The target was an SH3b domain-containing protein from Sphingopyxis.

Target sequence: MLSMTTALALAMQTAAVPAPPACPAGLAAGSARIWVYSAPSAGARKTAKLRPGSPLFICNANAGWLYVLYRDRRHSCPGTAAGLDLRYTSTCASGWLPRHRVAIVSR

Starting antibody Fv, with each chain numbered sequentially: VH: QVQLQQSGPDVVRPGVSVKISCKGSGYPFNFYSIHWVKQSHAKSLEWIGVIIPINDYIKYNQKFKGKAAITVDKSSSTAYLELARLTSEDSAIYYCASNRVLDGLGYWGQGTSVTVSS VL: DIVLTQSPATLSVTPGDSVSLSCRASQTISDSLHWYQQKSHESPRLLIKYASTLVSGIPSRFSGSGSGTDFTLSINSVETEDFGMYFCQQDKSTPLTFGAGTKLELK

Here is the predicted structure of the unmutated complex.
């Protein structure tokens, strides 16, 4: 038998965060392949290499570096030119790129 | 709708620590950057640092290393600023502010006044 | 650290005047410059992002221009609610830095 206190506590758990903002879309820029880094530093470990024109989703930044999410063989990363829905970020590969190596497609 | 709610003002003696909270609501808190900014009575604004909850990235202004510690509790959507070994120079209003990537600081807490009195 | 120099320090005007506030960076920051208003006893409020993009909900009498090192915030026909402090801020590189501000006050 539920008490009034238990019923009130259950009612207080109802708030939800509305979705969905998106990570803006971008493309790997330049004429050469681009290293992806484990941290926003040129001395960081290189974790992947992307072709020019590869789609990227820009989910954060640290000054001159962008935190990007992207597709690869193991990651579906279902973004579009409108961006990547935040609900799907765990389906993506991720890492850091210098800002000047990213062309921004949507803001 | 978007709100950053900070803890109330503190009046403390020199040498102690304080911990300021900043609770976000109305948006996907863990996917935004949380910045801390100091405003002294001289009206100048100083950036203390940033935490990015989604990848646990933290960066400090070198001026505040050893003074400030920034942490986050993702499950409660709350960021914290701890200030150690307070002196009168630490008396200021401290703000949390939040943004998405490729934006300015669009969301600000109400500020937390810290007063260090002898 | 990138130093932002705001001028003038104080600007005394009558409502209806049009004004320009200057922000100069010690090195190029491209368009990574944002403008904030702070009224007495309030938090800063973002007005302009990336030098010239008006933030949603900000009155159209506000505008921004410039790139590189020289930036301007313009207010066309100042209203009484516009009095307060104005800060520029850069996020080209860490540490993020603010100008010392321009005070807009009634003549």
């Amino acid at each position: 038998m539920l008490s009034m206190t238990t019923a009130l506590a259950l009612a207080m758990q109802t708030a939800a965060v509305p979705a969905p903002p998106a990570c803006p879309a971008g493309l790997a820029a330049g004429s050469a392949r681009i290293w992806v880094y484990s941290a926003p530093s040129a001395g960081a470990r290189k974790t992947a290499k992307l072709r020019p024109g590869s789609p990227l989703f820009i989910c954060n930044a640290n000054a001159g570096w962008l935190y990007v999410l992207y597709r690869d063989r193991r990651h579906s990363c279902p973004g579009t030119a409108a961006g990547l829905d935040l609900r799907y970020t765990s389906t993506c590969a991720s890492g850091w790129l210098p800002r000047h190596r990213v062309a921004i497609v949507s803001r | 709708q978007v709100q950053l709610q900070q803890s109330g003002p503190d009046v403390v003696r020199p040498g102690v620590s304080v911990k300021i909270s900043c609770k976000g609501s109305g948006y996907p808190f863990n996917f935004y950057s949380i910045h801390w900014v100091k405003q002294s009575h001289a009206k100048s604004l100083e950036w203390i640092g940033v935490i990015i909850p989604i990848n646990d990235y933290i960066k400090y202004n070198q001026k505040f290393k050893g003074k400030a510690a920034i942490t986050v509790d993702k499950s409660s959507s709350t960021a914290y600023l701890e200030l150690a070994r307070l002196t009168s120079e630490d008396s200021a209003i401290y703000y949390c502010a939040s943004n998405r990537v490729l934006d300015g600081l669009g969301y600000w807490g109400q500020g937390t006044s810290v007063t260090v009195s002898s | 650290d990138i130093v932002l120099t705001q001028s003038p320090a104080t600007l005394s005007v009558t409502p209806g005047d049009s004004v320009s506030l200057s922000c100069r960076a010690s090195q190029t920051i491209s368009d990574s410059l944002h403008w904030y208003q702070q009224k007495s006893h309030e938090s800063p409020r973002l007005l302009i992002k990336y030098a010239s993009t008006l933030v949603s909900g900000i009155p159209s009498r506000f505008s921004g221009s410039g790139s590189g090192t020289d930036f301007t915030l313009s207010i066309n026909s100042v209203e009484t609610e516009d009095f307060g402090m104005y800060f520029c801020q850069q996020d080209k590189s860490t540490p993020l830095t603010f100008g010392a501000g321009t005070k807009l006050e009634l003549k």

All structures and binding outcomes here were predicted by computation, and none was measured.

The first step changed heavy-chain Leu102 to Val in CDR-H3, where the leucine rested against the target's Ile104. Predicted binding was greatly reduced, and the starting design remained the incumbent, the best so far and the basis for the next swap. The variant could not be placed reliably on the target, perhaps because valine was too short to reach the same hydrophobic surface.

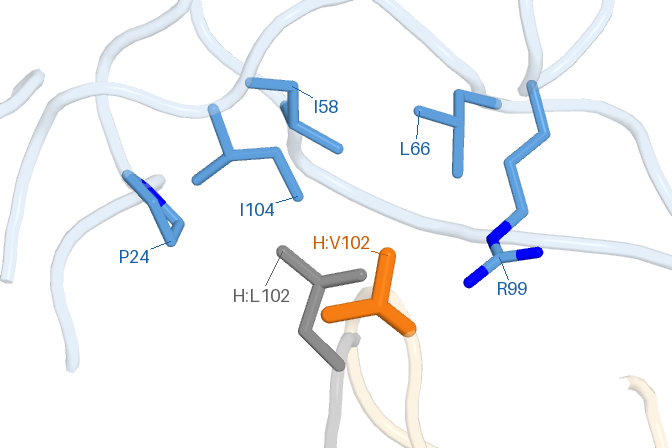
Heavy-chain Leu102 to Val, with the old side chain in gray, the new one in orange, and target residues including Ile58, Leu66 and Ile104 in blue. Dashes in these pictures mark polar contacts in a single prediction; the text goes by what most predictions agree on, which may be fewer bonds.

Next came heavy-chain Asn55 to Tyr, at a CDR-H2 position that lay against the target's Tyr67. This swap scored far below the incumbent and was dropped. No dependable model of the complex emerged, though a bulky ring may have been hard to fit in asparagine's place.

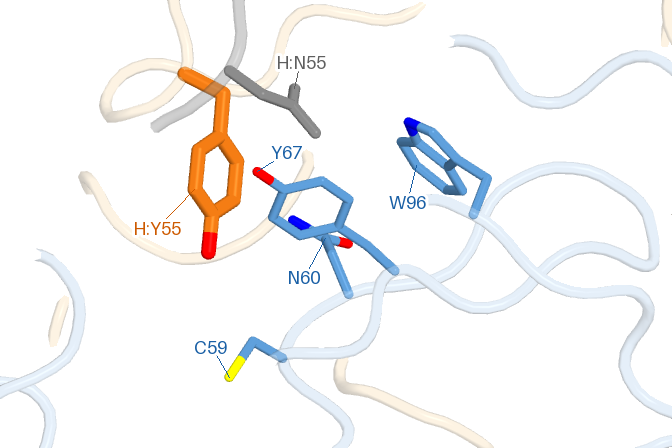
Heavy-chain Asn55 to Tyr, near the target's Cys59, Asn60, Tyr67 and Trp96.

The third step paired heavy-chain Asn55 to Asp with light-chain Ser32 to Phe. The asparagine touched the target's Tyr67, while the serine, in CDR-L1, had no consistent partner. Together the swaps were predicted to destabilize the complex severely, and neither was kept. The binding geometry became uncertain, and the effects of the new charge and the new ring could not be separated.

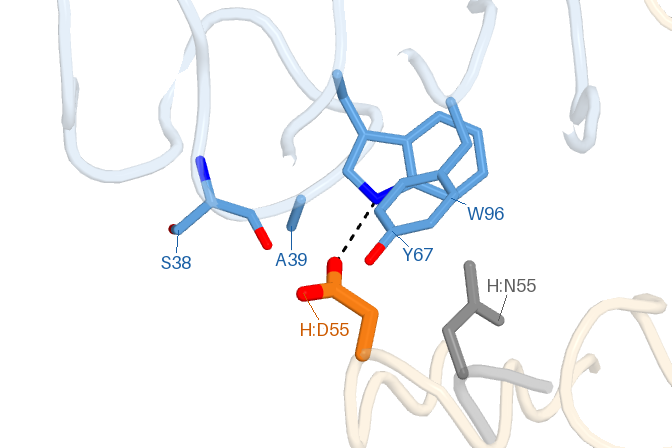
Heavy-chain Asn55 to Asp, with the target's Ser38, Ala39, Tyr67 and Trp96.

Heavy-chain Tyr27 to Leu altered a CDR-H1 residue that made no lasting contact with the target. Predicted binding was essentially unchanged, so the incumbent stayed. Leucine found no partner either. Elsewhere, heavy-chain Tyr57 reached the target's Ala39 and light-chain Asp91 formed a backbone hydrogen bond with its Gly64, while heavy-chain Asn55 and Val101 lost the target's Tyr67 and Ala61, respectively. These changes may have canceled out.

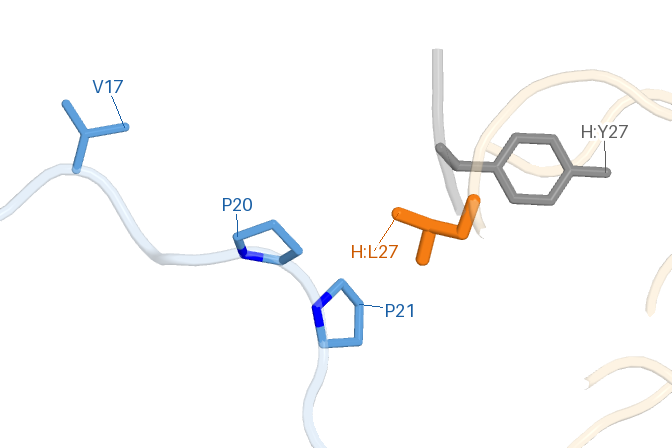
Heavy-chain Tyr27 to Leu, with the target's Val17, Pro20 and Pro21.

In CDR-L3, light-chain Lys92 to Asn replaced a residue that only grazed the target's Ala63 and Gly64. The variant scored about level with the incumbent and was set aside. Asparagine grazed the same residues, and heavy-chain Val101 lost its contact with the target's Ala61. The lysine's charge apparently contributed little.

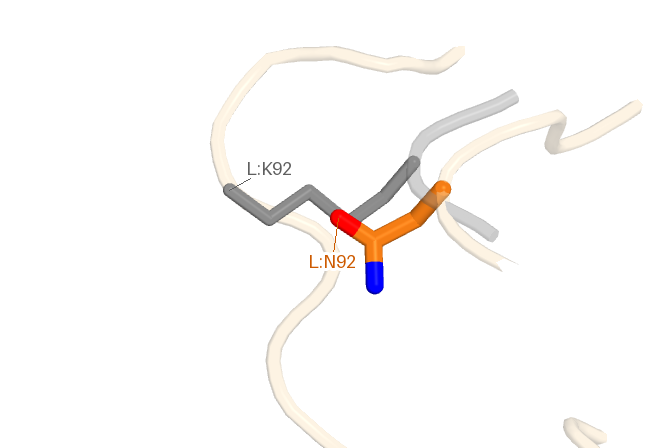
Light-chain Lys92 to Asn, with no target residue near enough to be drawn.

The sixth step was heavy-chain Tyr57 to Thr. This CDR-H2 tyrosine lay against the target's Pro40 and Asn62 and hydrogen-bonded to the latter. The swap was expected to hurt badly, and tyrosine was retained. There was no trustworthy bound structure, but threonine probably lacked both the reach for that bond and the flat face that suits a proline ring.

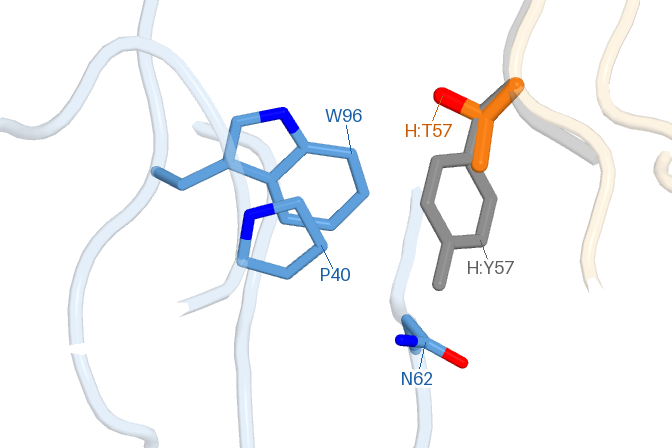
Heavy-chain Tyr57 to Thr, overlaid on the earlier design's pose beside the target's Pro40, Asn62 and Trp96.

Light-chain Ser93 to Gln lengthened a CDR-L3 residue that brushed the target's Ala63. It was expected to make little difference and was not adopted. Glutamine likewise only brushed Ala63, suggesting a peripheral position. Heavy-chain Leu102 gained the target's Ile58, while heavy-chain Arg100 lost a hydrogen bond to the target's Ala22 backbone and heavy-chain Val101 parted from its Ala61.

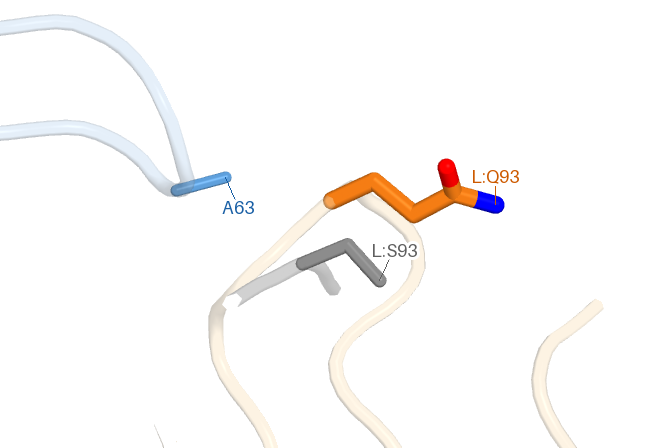
Light-chain Ser93 to Gln, beside the target's Ala63.

Light-chain Tyr50 to His followed, at a CDR-L2 position in faint contact with the target's Arg99. Predicted binding fell sharply, leaving the incumbent in place. The variant had no reliable placement, and so slight an original contact did not explain a loss of this size.

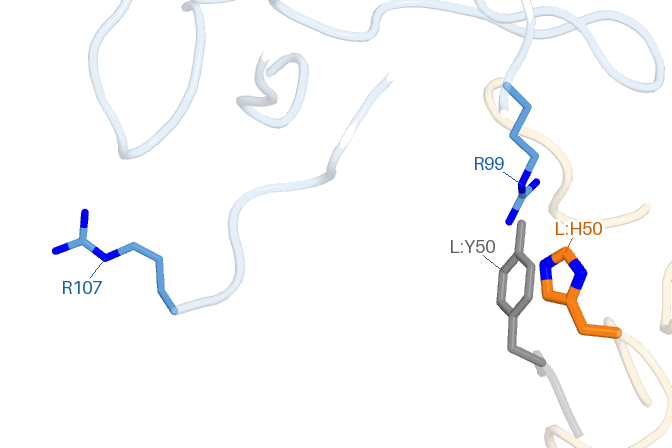
Light-chain Tyr50 to His, with the target's Arg99 and Arg107.

The ninth step changed heavy-chain Ser33 to Trp in CDR-H1, where serine hydrogen-bonded to the target's Asn60. The result scored far below the incumbent and was discarded. Its contacts could not be assigned with confidence. Tryptophan probably removed the bond and crowded a space suited to a small polar group.

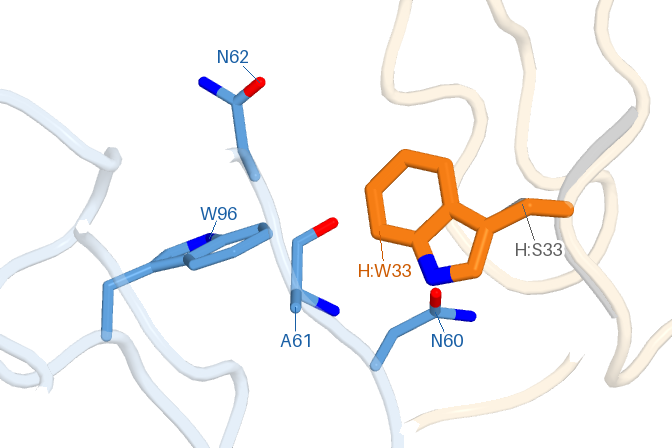
Heavy-chain Ser33 to Trp, overlaid on the earlier design's pose with the target's Asn60, Ala61, Asn62 and Trp96.

The tenth step combined heavy-chain Pro28 to Thr with heavy-chain Arg100 to Trp. The CDR-H1 proline touched the target's Pro21 and Leu86, and the CDR-H3 arginine touched that same Pro21 and hydrogen-bonded to the target's Ala22 backbone. Predicted binding was improved, and this variant became the incumbent. Threonine kept the proline's partners. Tryptophan gave up the hydrogen bond but covered both Pro21 and Leu86, while heavy-chain Val101 lost the target's Ala61. Burying more nonpolar surface was a plausible reason, although neither swap could be credited alone.

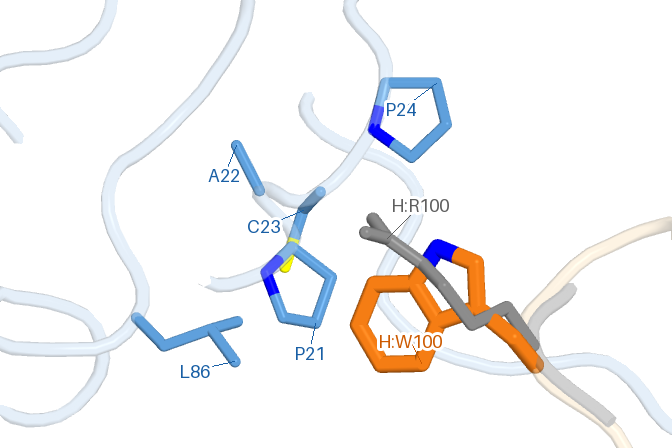
Heavy-chain Arg100 to Trp, among target residues including Pro21, Ala22 and Leu86.

On this new background, heavy-chain Asn55 to Tyr was tried again, with the asparagine still against the target's Tyr67. The swap was predicted to destabilize the complex and was not kept. Tyrosine contacted the target's Cys59, Asn60 and Tyr67, but the antibody shifted. Heavy-chain Thr28, Tyr32 and Trp100 gained interactions along the target's Pro20 to Ala22 stretch. Meanwhile, heavy-chain Thr28 left the target's Leu86, and heavy-chain Phe31 lost both the target's Thr89 and a backbone hydrogen bond to its Asn60. Accommodating the ring seemed to cost more than it returned.

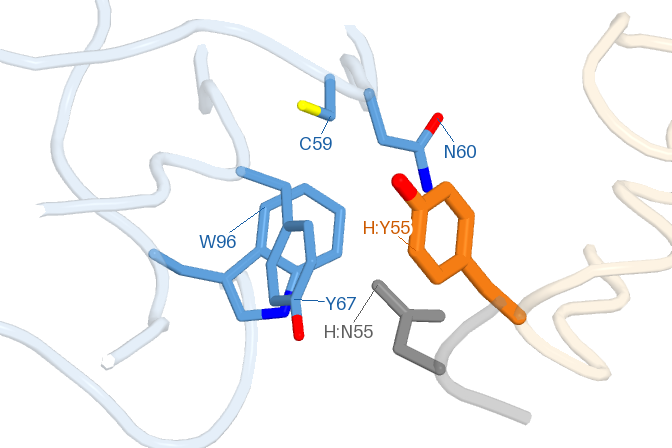
Heavy-chain Asn55 to Tyr, with the target's Cys59, Asn60, Tyr67 and Trp96.

Heavy-chain Asn55 to Asp was then made alone, at the same contact with the target's Tyr67. Predicted binding was greatly reduced, so asparagine stayed. No convincing bound arrangement was found. Since aspartate is about the same size, the likely trouble was its negative charge or the loss of the amide's hydrogen-bond donor.

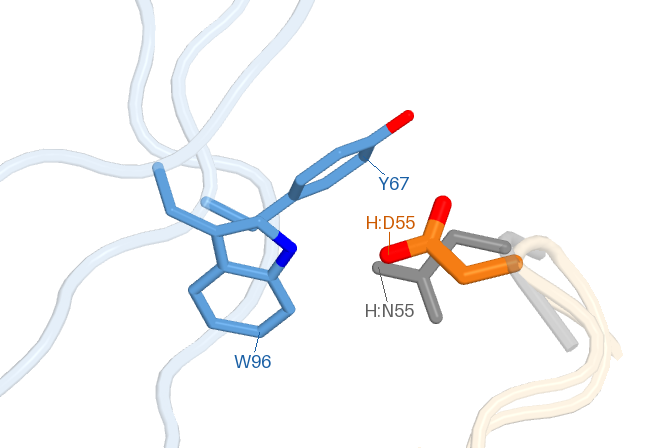
Heavy-chain Asn55 to Asp, overlaid on the earlier design's pose near the target's Tyr67 and Trp96.

The thirteenth step joined heavy-chain Tyr57 to Leu with heavy-chain Trp100 to Phe. The tyrosine engaged the target's Pro40 and Asn62, and the tryptophan its Pro21 and Leu86. The pair was expected to hurt severely, and the incumbent stood. The complex could not be modeled reliably. Losing tyrosine's ring and hydroxyl would fit the earlier threonine result, but the smaller ring at heavy-chain position 100 may also have mattered.

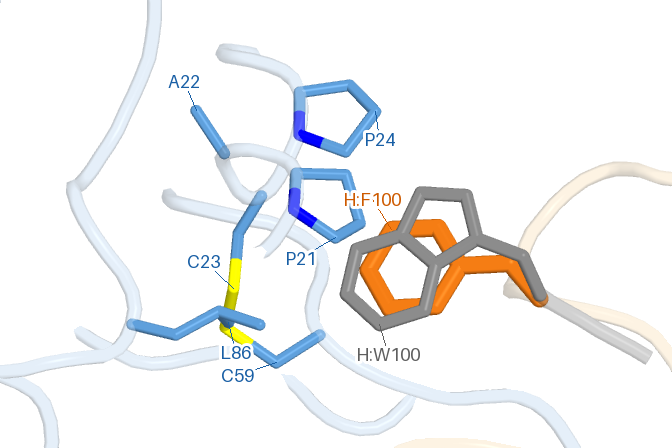
Heavy-chain Trp100 to Phe, among target residues including Pro21, Cys23 and Leu86.

Heavy-chain Gly106 to Arg added a side chain at a CDR-H3 position with no persistent target contact. This variant scored above the incumbent and replaced it. Arginine made no steady contact either, but heavy-chain Trp100 now reached the target's Cys23, and heavy-chain Leu102 its Leu66. The benefit may have been indirect, with the loss of a flexible glycine adjusting the loop.

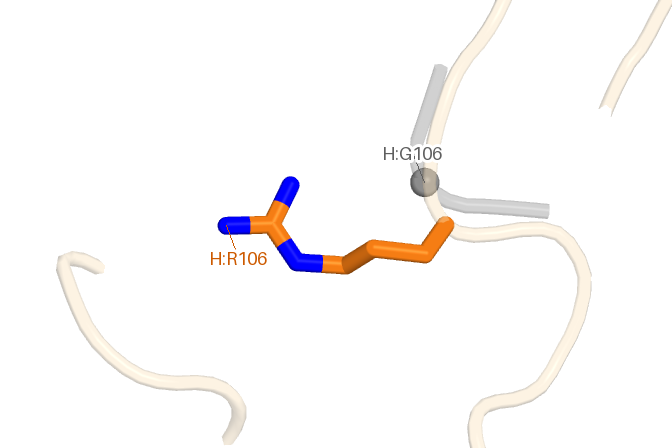
Heavy-chain Gly106 to Arg, with no target residue near enough to be drawn.

Light-chain Thr94 to Phe changed a CDR-L3 residue that skimmed the target's Asn62 and Ala63. It was predicted to stabilize the complex greatly and was carried forward. The ring settled against both residues. Heavy-chain Ser33 and His35 gained hydrogen bonds to the target's Asn62, and heavy-chain Asn99 to its Ala61 backbone, although heavy-chain Trp100 lost the target's Leu86. Phenylalanine probably filled a gap and held this target loop against its polar partners.

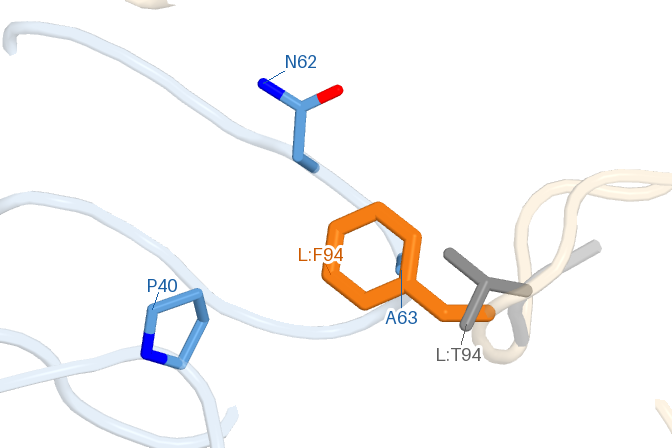
Light-chain Thr94 to Phe, with the target's Pro40, Asn62 and Ala63.

The best design overall thus carried heavy-chain Thr28, Trp100 and Arg106 with light-chain Phe94. It scored far above the starting antibody, and its interface was predicted with confidence.

Final sequence: VH: QVQLQQSGPDVVRPGVSVKISCKGSGYTFNFYSIHWVKQSHAKSLEWIGVIIPINDYIKYNQKFKGKAAITVDKSSSTAYLELARLTSEDSAIYYCASNWVLDGLRYWGQGTSVTVSS VL: DIVLTQSPATLSVTPGDSVSLSCRASQTISDSLHWYQQKSHESPRLLIKYASTLVSGIPSRFSGSGSGTDFTLSINSVETEDFGMYFCQQDKSFPLTFGAGTKLELK

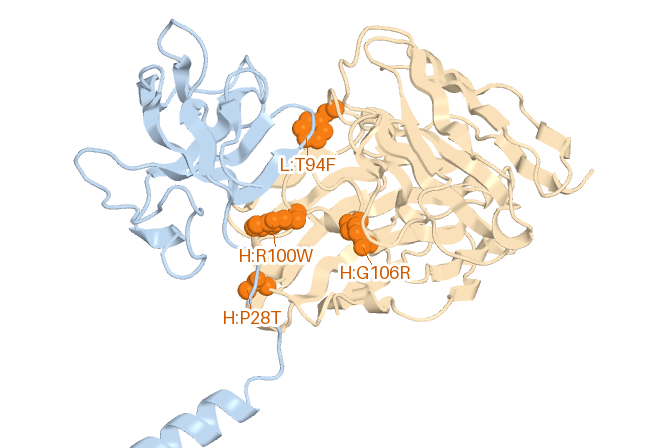
The whole final complex, with the target in pale blue, the antibody in pale orange and the side chains that differ from the start as orange spheres.

The predictions favored a binder that surrounded the target's Asn60 to Gly64 segment with hydrogen bonds and close packing. Heavy-chain Ser33, His35 and Asn99 supplied polar partners, along with the backbones of heavy-chain Phe31 and light-chain Asp91, and an aromatic ring at light-chain position 94 gave the largest predicted gain. Nonpolar side chains covered the neighboring surface: heavy-chain Trp100 on the target's Pro21 and Cys23, Val101 on its Pro24 and Ile58, Leu102 on its Ala61 and Leu66, Ile52 on its Trp96, and Phe31 on its Leu86 and Thr89. The target's Arg99 met light-chain Tyr50 and formed a salt bridge with light-chain Asp31.

In the heavy chain, the predictions also favored keeping a small residue at position 33, a compact neutral amide at 55 and tyrosine at 57, and they preferred arginine to glycine at 106. They argued against bulk at heavy-chain 33 or 55, negative charge at 55, shorter side chains at 57 or 102, and histidine at light-chain 50. The swaps tried at heavy-chain 27 and light-chain 92 and 93 left predicted binding about the same.